The surface that the binder covers combines a helical face, where hydrophobic and charged side chains lie together, with neighbouring strands, their aromatic-rich loops and the end of the chain. It belongs to a DUF3081 domain-containing protein from Gammaproteobacteria.

Target sequence: MLGVVLGHILILGVGNLEQHIEPKVVMLAAECIRQKGSMEGGKLIYQQISLELSYDGYTIMLSDHKVKLTLFFHNKMKIECAQNRDLESFYEKLKNIARTVF

The binder is a 93-residue minibinder that presents a four-stranded sheet to this surface.

Starting binder sequence: SSSNRPLRVKVTVSWQGGRILLAAFVVDERGEVESINIYLVHPDKSVEIVMSTDEDDARRVLRALEEVVKENYDFLKEKAERGENPRFSIIVQ

A model of the two together, with the target as the first chain:
């Protein structure tokens, strides 16, 4: 089973998503998880968000149980989720985490 | 903002996939983050921008980080490998 929720993978530009997901928020949240997270199963976990970096270090992969967000070079994003409300909840968690990076 | 204003930068250091990862936070006078830029330090001590929220900041900070890495590579590597994740601050003219 592929585990693809919508059957399609979207690559979205900065500020063009319905939720207006900012790469700055994603990058700040990722750094906070890198600093404060606990290693579980090869991923860093902090406040119910998992962080995984690609082998080559050029992508950031953040997820919870319903959403996977991948941030690529040049701030392009791929988001996998079934429902927009799941993305909204996920992004609120990222914003809360991003506020605590220092 | 006038060109070439000094940048106040906070840097975090971590270990990622056999390399040093540097996250550079450009902050304003109130301490708010204006940009975050991510760099990888390769084993030959070269520094590469891998993600940025402000390309001009990223390039200005890159030059300063290249000097820090040149002078401190072994120290940063040792600390990052151990998960100590040191932090430092720089002013970029």

All structures here are computer models, and every effect on binding is predicted from them rather than measured. Each mutant is built on the best design so far and compared with it. Mutations are always in the binder.

## Mutant 1: L62A

L62A leaves predicted affinity about the same. Position 62 lies in the binder's helix, where neither leucine nor alanine makes lasting contact with the target, so the shorter side chain removes nothing from the interface. Leu62 stays.

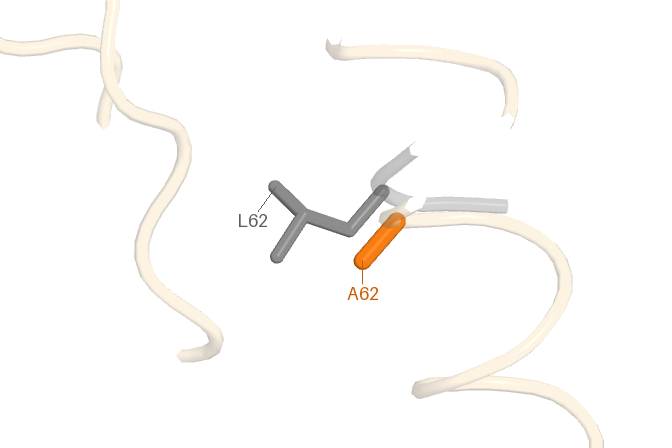
L62A, with no target residue near enough to draw; close-ups show the old side chain in gray, the new one in orange and target residues in blue. Throughout, dashed lines are the polar contacts of just the one model drawn; the discussion ignores those that don't recur across predictions.

## Mutant 2: V33Y and N85Q

Together, V33Y and N85Q are predicted to diminish binding. Both are in binder loops. Tyr33 keeps valine's backbone hydrogen bond to target Lys24, but its side chain leaves that lysine for target Leu28 and Phe102. Gln85 hydrogen-bonds to the backbone of target Arg34 and Gln35, whereas asparagine only grazed Arg34. Meanwhile binder Phe25 loses target Val101. The larger ring may disturb the packing nearby, but either mutation could be responsible, and neither is kept.

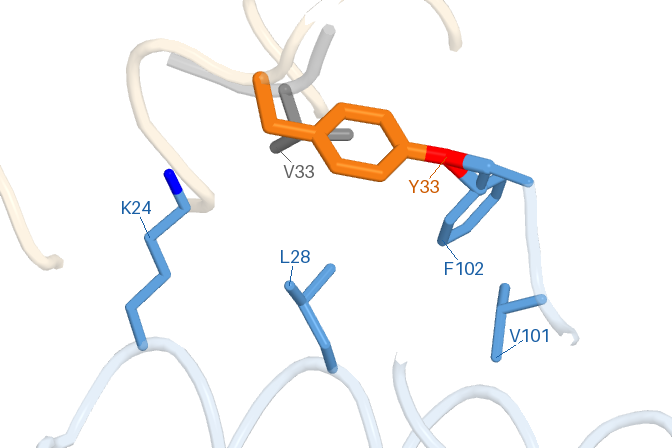
V33Y with target Lys24, Leu28, Val101 and Phe102.

## Mutant 3: Q16R and L21M

Predicted affinity is lower with Q16R and L21M. On the first strand, Arg16 rests against target Leu53 and Gly57 as glutamine did, but lacks its hydrogen bond to the backbone of target Ser54. On the second, Met21 lies against target Arg34 just as leucine did. Binder Met51 also loses touch with target Thr59. The missing hydrogen bond is a plausible cost, though the pair cannot be separated. Both are dropped.

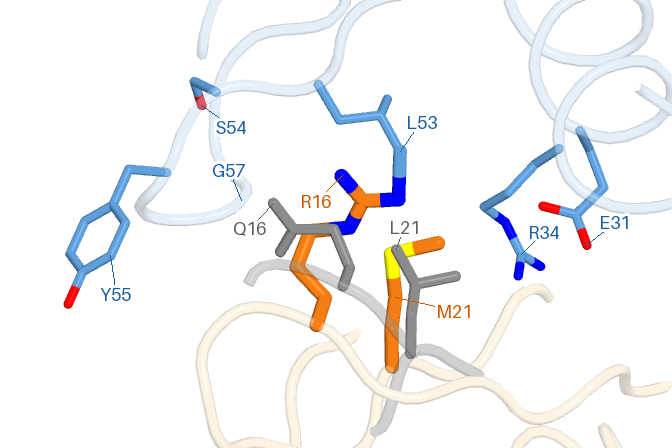
Q16R and L21M with target Arg34, Leu53, Ser54 and Gly57.

## Mutant 4: T12R

T12R is predicted to diminish binding. Thr12, on the first strand, hydrogen-bonds to target Glu31 and touches target Gln35. Arginine keeps the Gln35 contact but forms no salt bridge with Glu31, reaching instead to target Phe102 and the backbone of Val101. Binder Gln16 gains a hydrogen bond to target Arg34, evidently without making up the loss. A short polar side chain seems to fit better, and Thr12 remains.

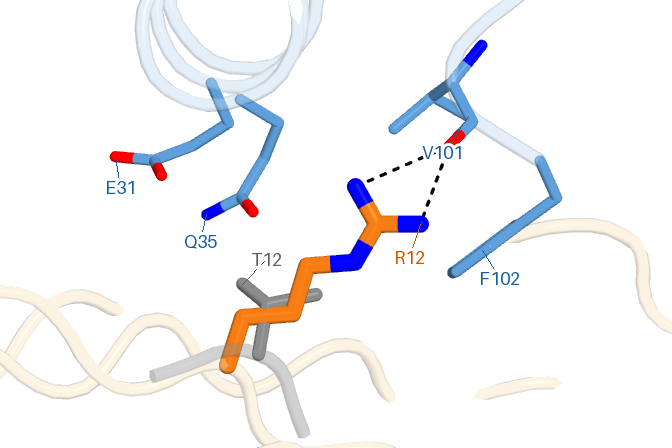
T12R with target Glu31, Gln35, Val101 and Phe102.

## Mutant 5: M51W

With M51W, predicted affinity is far lower. Met51, on the fourth strand, nestles among target Met27, Thr59, Ile60, Leu71 and Phe72. The tryptophan mutant yields no reliable bound arrangement, so its contacts cannot be read. A flexible methionine probably follows the shape of this largely hydrophobic pocket better than a broad, rigid ring can. The mutation is discarded.

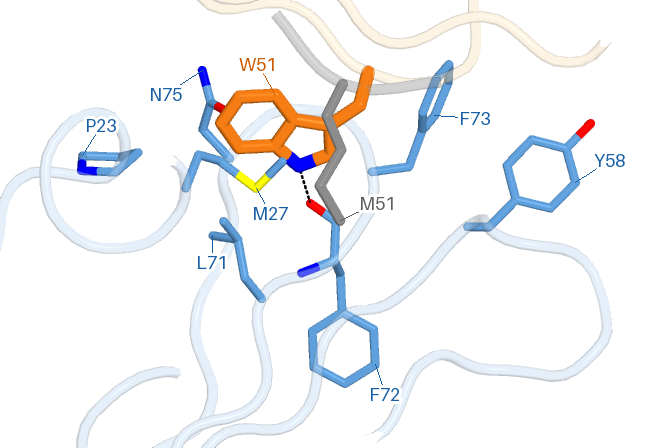
M51W with target residues including Met27, Tyr58, Leu71 and Phe72.

## Mutant 6: V33E and M51W

Combining V33E with M51W is predicted to diminish binding. Glu33 retains the backbone hydrogen bond to target Lys24 but loses valine's side-chain contact with it. This time Trp51 settles against target Met27, Leu71, Phe72 and Asn75 and hydrogen-bonds to the Phe72 backbone, while missing Thr59 and Ile60. Neighbouring contacts shift too, with binder Val50 leaving target Tyr58. Tryptophan can thus be accommodated, though apparently less well than methionine. Why the pair fares better than M51W alone is unclear, and neither mutation is retained.

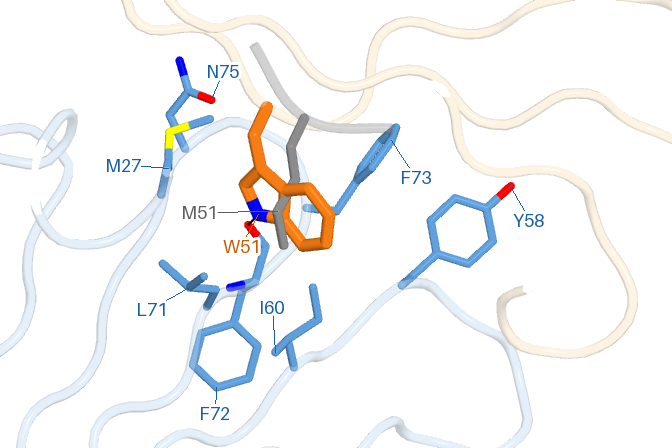
M51W with target Met27, Ile60, Leu71, Phe72 and Asn75.

## Mutant 7: N37H and I38L

The pair N37H and I38L is predicted to boost binding. Both sit on the third strand, by target Met27. His37 only brushes that methionine, as asparagine did, and Leu38 presses against it, as isoleucine did. Binder Thr53 loses its own Met27 contact. Leucine's different branching may fit more comfortably, but the contacts do not explain the gain or assign it to one mutation. Both enter the best design so far.

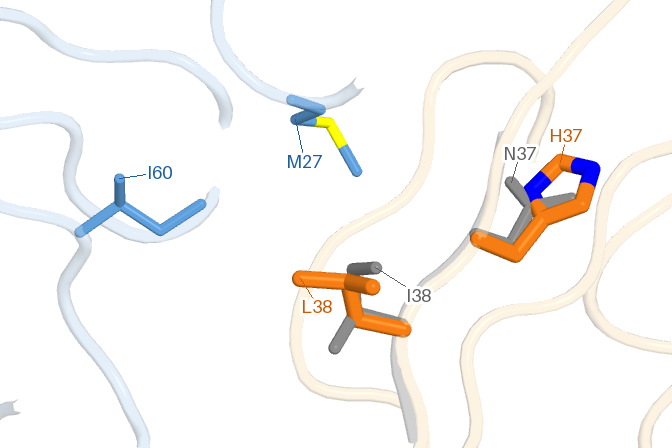
I38L and N37H with target Met27 and Ile60.

## Mutant 8: Q93N

Predicted affinity hardly moves with Q93N. This is the binder's last residue, and neither amide side chain engages the target consistently. Gln93 stays.

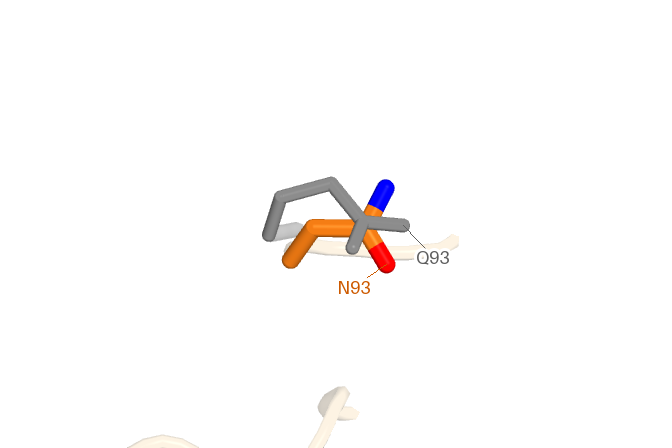
Q93N, with no target residue close enough to show.

## Mutant 9: K77R and N85E

K77R with N85E is predicted to diminish binding sharply. Position 77, in the binder's helix, has no persistent target contact as lysine or arginine. In the loop, Asn85 only skims target Gln35, whereas Glu85 forms a salt bridge with target Arg34. That attractive-looking bridge does not account for the loss, and both mutations are set aside.

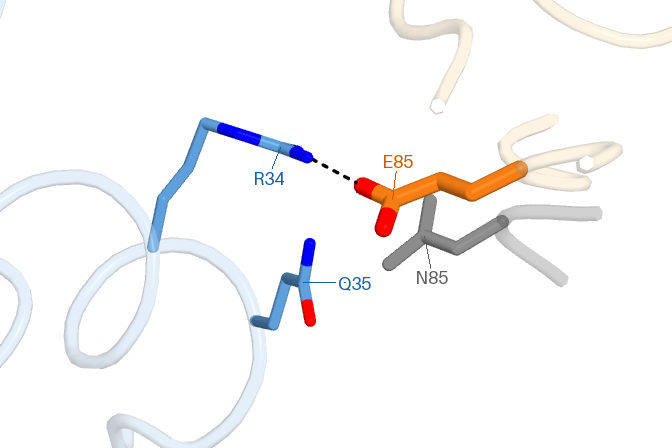
N85E with target Arg34 and Gln35.

## Mutant 10: M51R and R59E

Predicted affinity is lower for M51R with R59E. Arg51 still lies against target Met27, Ile60 and Leu71, and adds hydrogen bonds to Asn75 and the backbone of Tyr58, Leu71 and Phe72. It gives up methionine's packing with target Thr59 and Phe72. Position 59, in the binder's helix, stays clear of the interface with either charge. Burying a charge is costly, and the new bonds may not repay it. Neither mutation goes forward.

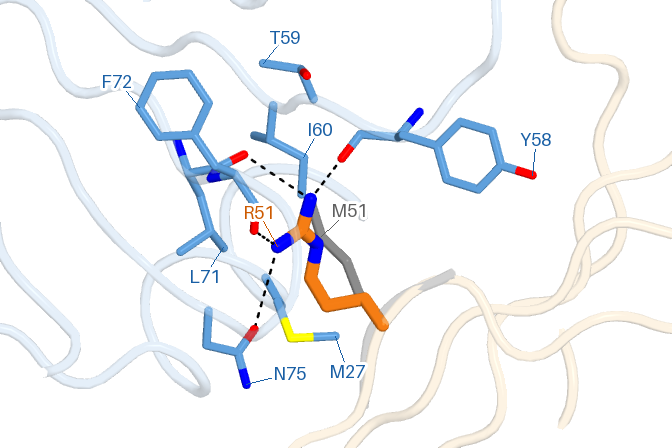
M51R with target Met27, Tyr58, Ile60, Leu71, Phe72 and Asn75.

## Mutant 11: N85E

On its own, N85E makes predicted affinity much lower. Asparagine lightly touched target Gln35, and glutamate now just grazes target Arg34 and Gln35, without a salt bridge. This mutation is therefore enough to produce a loss like that of mutant 9. The contacts do not say why, although glutamate might alter the shape of the binder loop. Asn85 is retained.

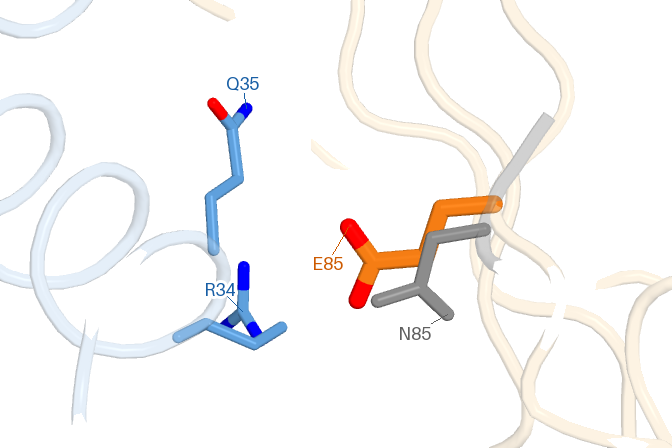
N85E beside target Arg34 and Gln35.

## Mutant 12: F25Y and V33T

F25Y and V33T together have little effect on predicted binding. On the second strand, Tyr25 covers target Leu28, Glu31 and Phe102 as phenylalanine did. In the best design so far, Val33 now leans on target Leu28 and Phe102. Threonine keeps Leu28 and the backbone hydrogen bond to target Lys24, but loses Phe102. Both mutations roughly preserve shape, which may explain the tolerance. Neither is adopted.

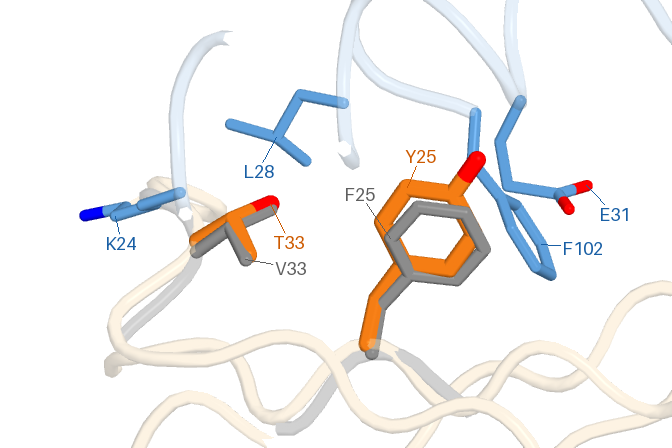
F25Y and V33T with target Lys24, Leu28, Glu31 and Phe102.

## Mutant 13: R59E

R59E alone leaves predicted affinity essentially unchanged. Neither side chain holds a contact with the target from this helix position, although binder Gln16 picks up target Gly57. This points to M51R as the source of the loss in mutant 10. Arg59 stays.

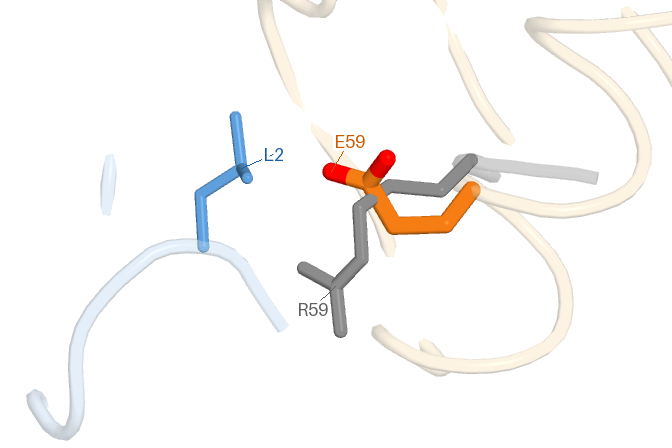
R59E with target Leu2.

## Mutant 14: L40M

Predicted affinity is much the same with L40M. In the best design so far, Leu40 on the third strand only skirts target Asp56 and Tyr58, while methionine rests on target Gly57. One hydrophobic side chain seems to serve about as well as the other beside this target loop, and leucine is kept.

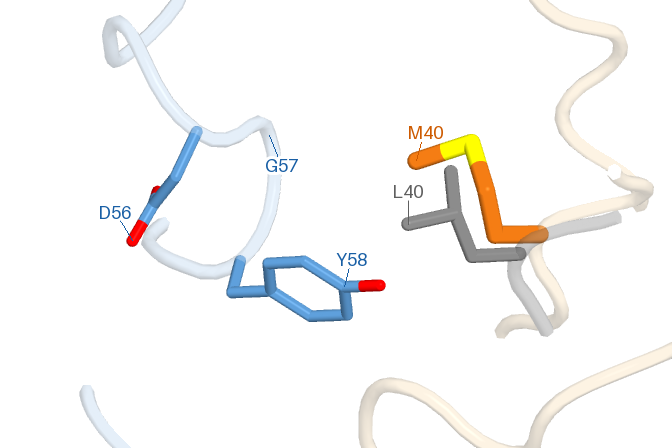
L40M with target Asp56, Gly57 and Tyr58.

## Mutant 15: V33M and V50S

V33M and V50S are jointly predicted to diminish binding. Met33 holds target Leu28 and the backbone hydrogen bond to Lys24, but loses Phe102. On the fourth strand, Ser50 trades valine's packing against target Tyr58 for a hydrogen bond to the Gly57 backbone. Contacts gained elsewhere, including binder Arg19 with the target Tyr55 backbone, do not compensate. Since Thr33 also lost Phe102 with little consequence, uncovering Tyr58 is the likelier cost, though V50S is not tested alone. Both are dropped.

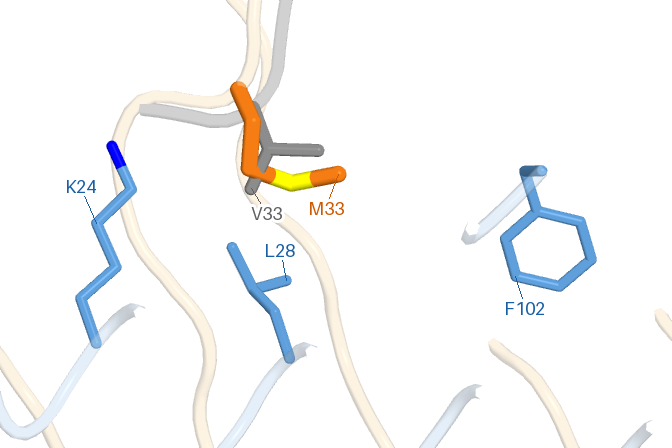
V33M with target Lys24, Leu28 and Phe102.

## Mutant 16: L21R and L62A

Predicted affinity is higher with L21R and L62A. Leu21 lay against target Arg34, whereas Arg21 forms a salt bridge with target Glu31, despite sitting near the like charge of Arg34. Binder Gln16 also gains a hydrogen bond to the target Tyr55 backbone. Ala62 remains away from the interface and made no difference in mutant 1, so L21R probably supplies the gain, by giving Glu31 an oppositely charged partner. Both mutations are carried forward.

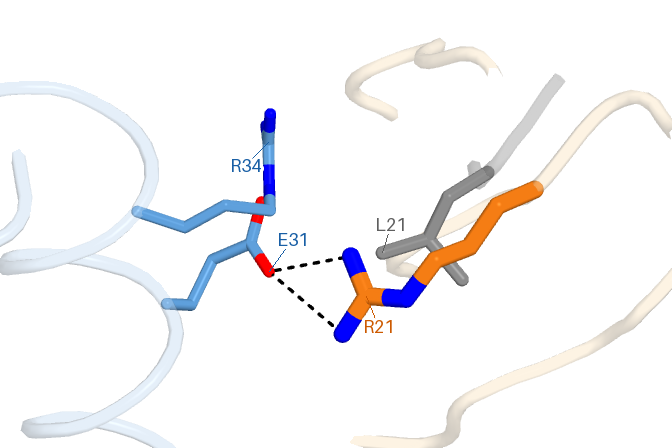
L21R with target Glu31 and Arg34.

## Mutant 17: S52Y

S52Y is predicted to boost binding. Ser52, on the fourth strand, offers a backbone hydrogen bond to target Asn75. Tyrosine preserves it and lays its side chain against target His74 and Asn75. Hydrogen bonds also appear from the binder Ile49 backbone to target His74 and from binder Arg19 to target Tyr58, while the backbone bond to target Lys24 passes from binder Val33 to Glu34. The ring likely helps by covering loop surface that serine cannot reach. Tyr52 joins the best design so far.

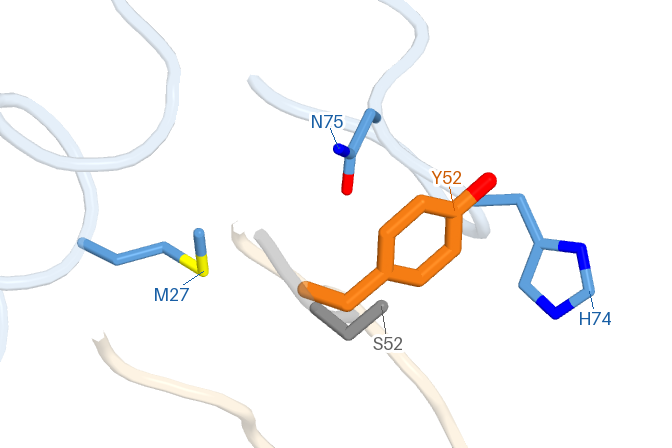
S52Y with target Met27, His74 and Asn75.

## Mutant 18: R21F and A23D

R21F with A23D is predicted to diminish binding greatly. Both second-strand positions face target Glu31, which Arg21 pairs with and Ala23 rests against. The mutant has no dependable bound model, so any explanation comes from the old contacts. Phenylalanine cannot make the salt bridge, and aspartate would put a negative charge beside the glutamate. Either could be damaging, and neither is kept.

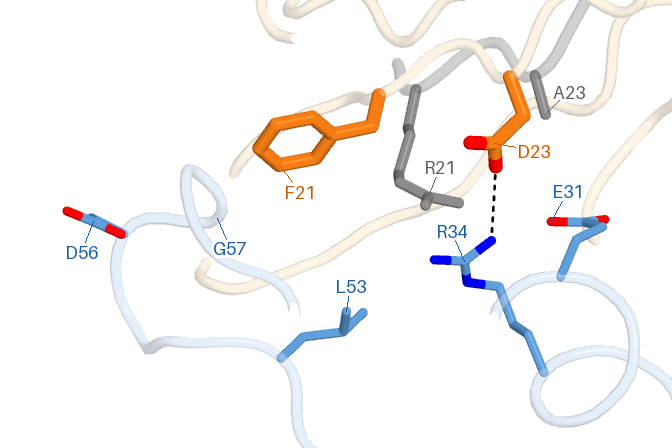
R21F and A23D with target residues including Glu31 and Arg34.

## The final design

The best design overall is mutant 17, which carries L21R, N37H, I38L, S52Y and L62A. Its predicted affinity is far higher than that of the start, and its interface is modelled with confidence.

Final binder sequence: SSSNRPLRVKVTVSWQGGRIRLAAFVVDERGEVESIHLYLVHPDKSVEIVMYTDEDDARRVARALEEVVKENYDFLKEKAERGENPRFSIIVQ

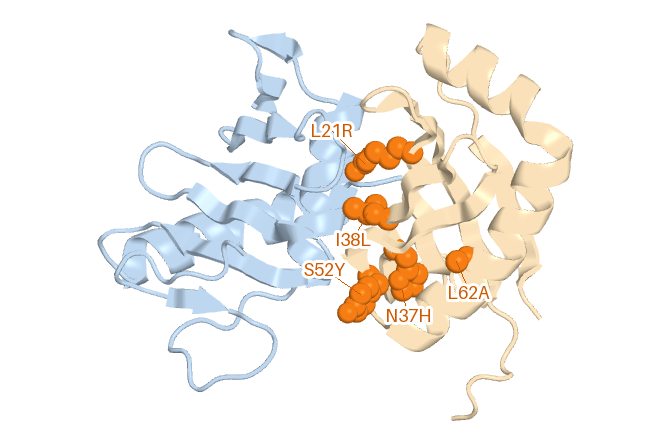
The final complex, with the target in pale blue, the binder in pale orange and side chains that differ from the start as orange spheres.

## What this target wants

The predictions favor a flexible, hydrophobic methionine at binder position 51, in the pocket lined by target Met27, Ile60, Leu71 and Phe72, and an aromatic tyrosine at 52, against target His74 and Asn75. Along the target helix, binder Phe25, Ile36 and Leu38 cover Met27 and Leu28, with Phe25 also reaching Phe102. Leucine at 38 is favored in combination with histidine at 37, and tyrosine at 25 with threonine at 33 is tolerated.

Around target Glu31, the models favor a positive arginine at 21, with small, uncharged residues at 12 and 23. Along the target loop from Ser54 to Tyr58, the preferred design places hydrogen-bonding side chains at 16, 19 and 48 and hydrophobic ones at 40 and 50. Binder positions 59, 62 and 93 appear to matter little.

The predictions argue against tryptophan or arginine at 51, arginine at 12 and glutamate at 85. With less certainty, because these were tested only in pairs, they also disfavor arginine at 16, serine at 50, tyrosine, glutamate or methionine at 33, and losing the positive charge at 21 while placing an acid at 23.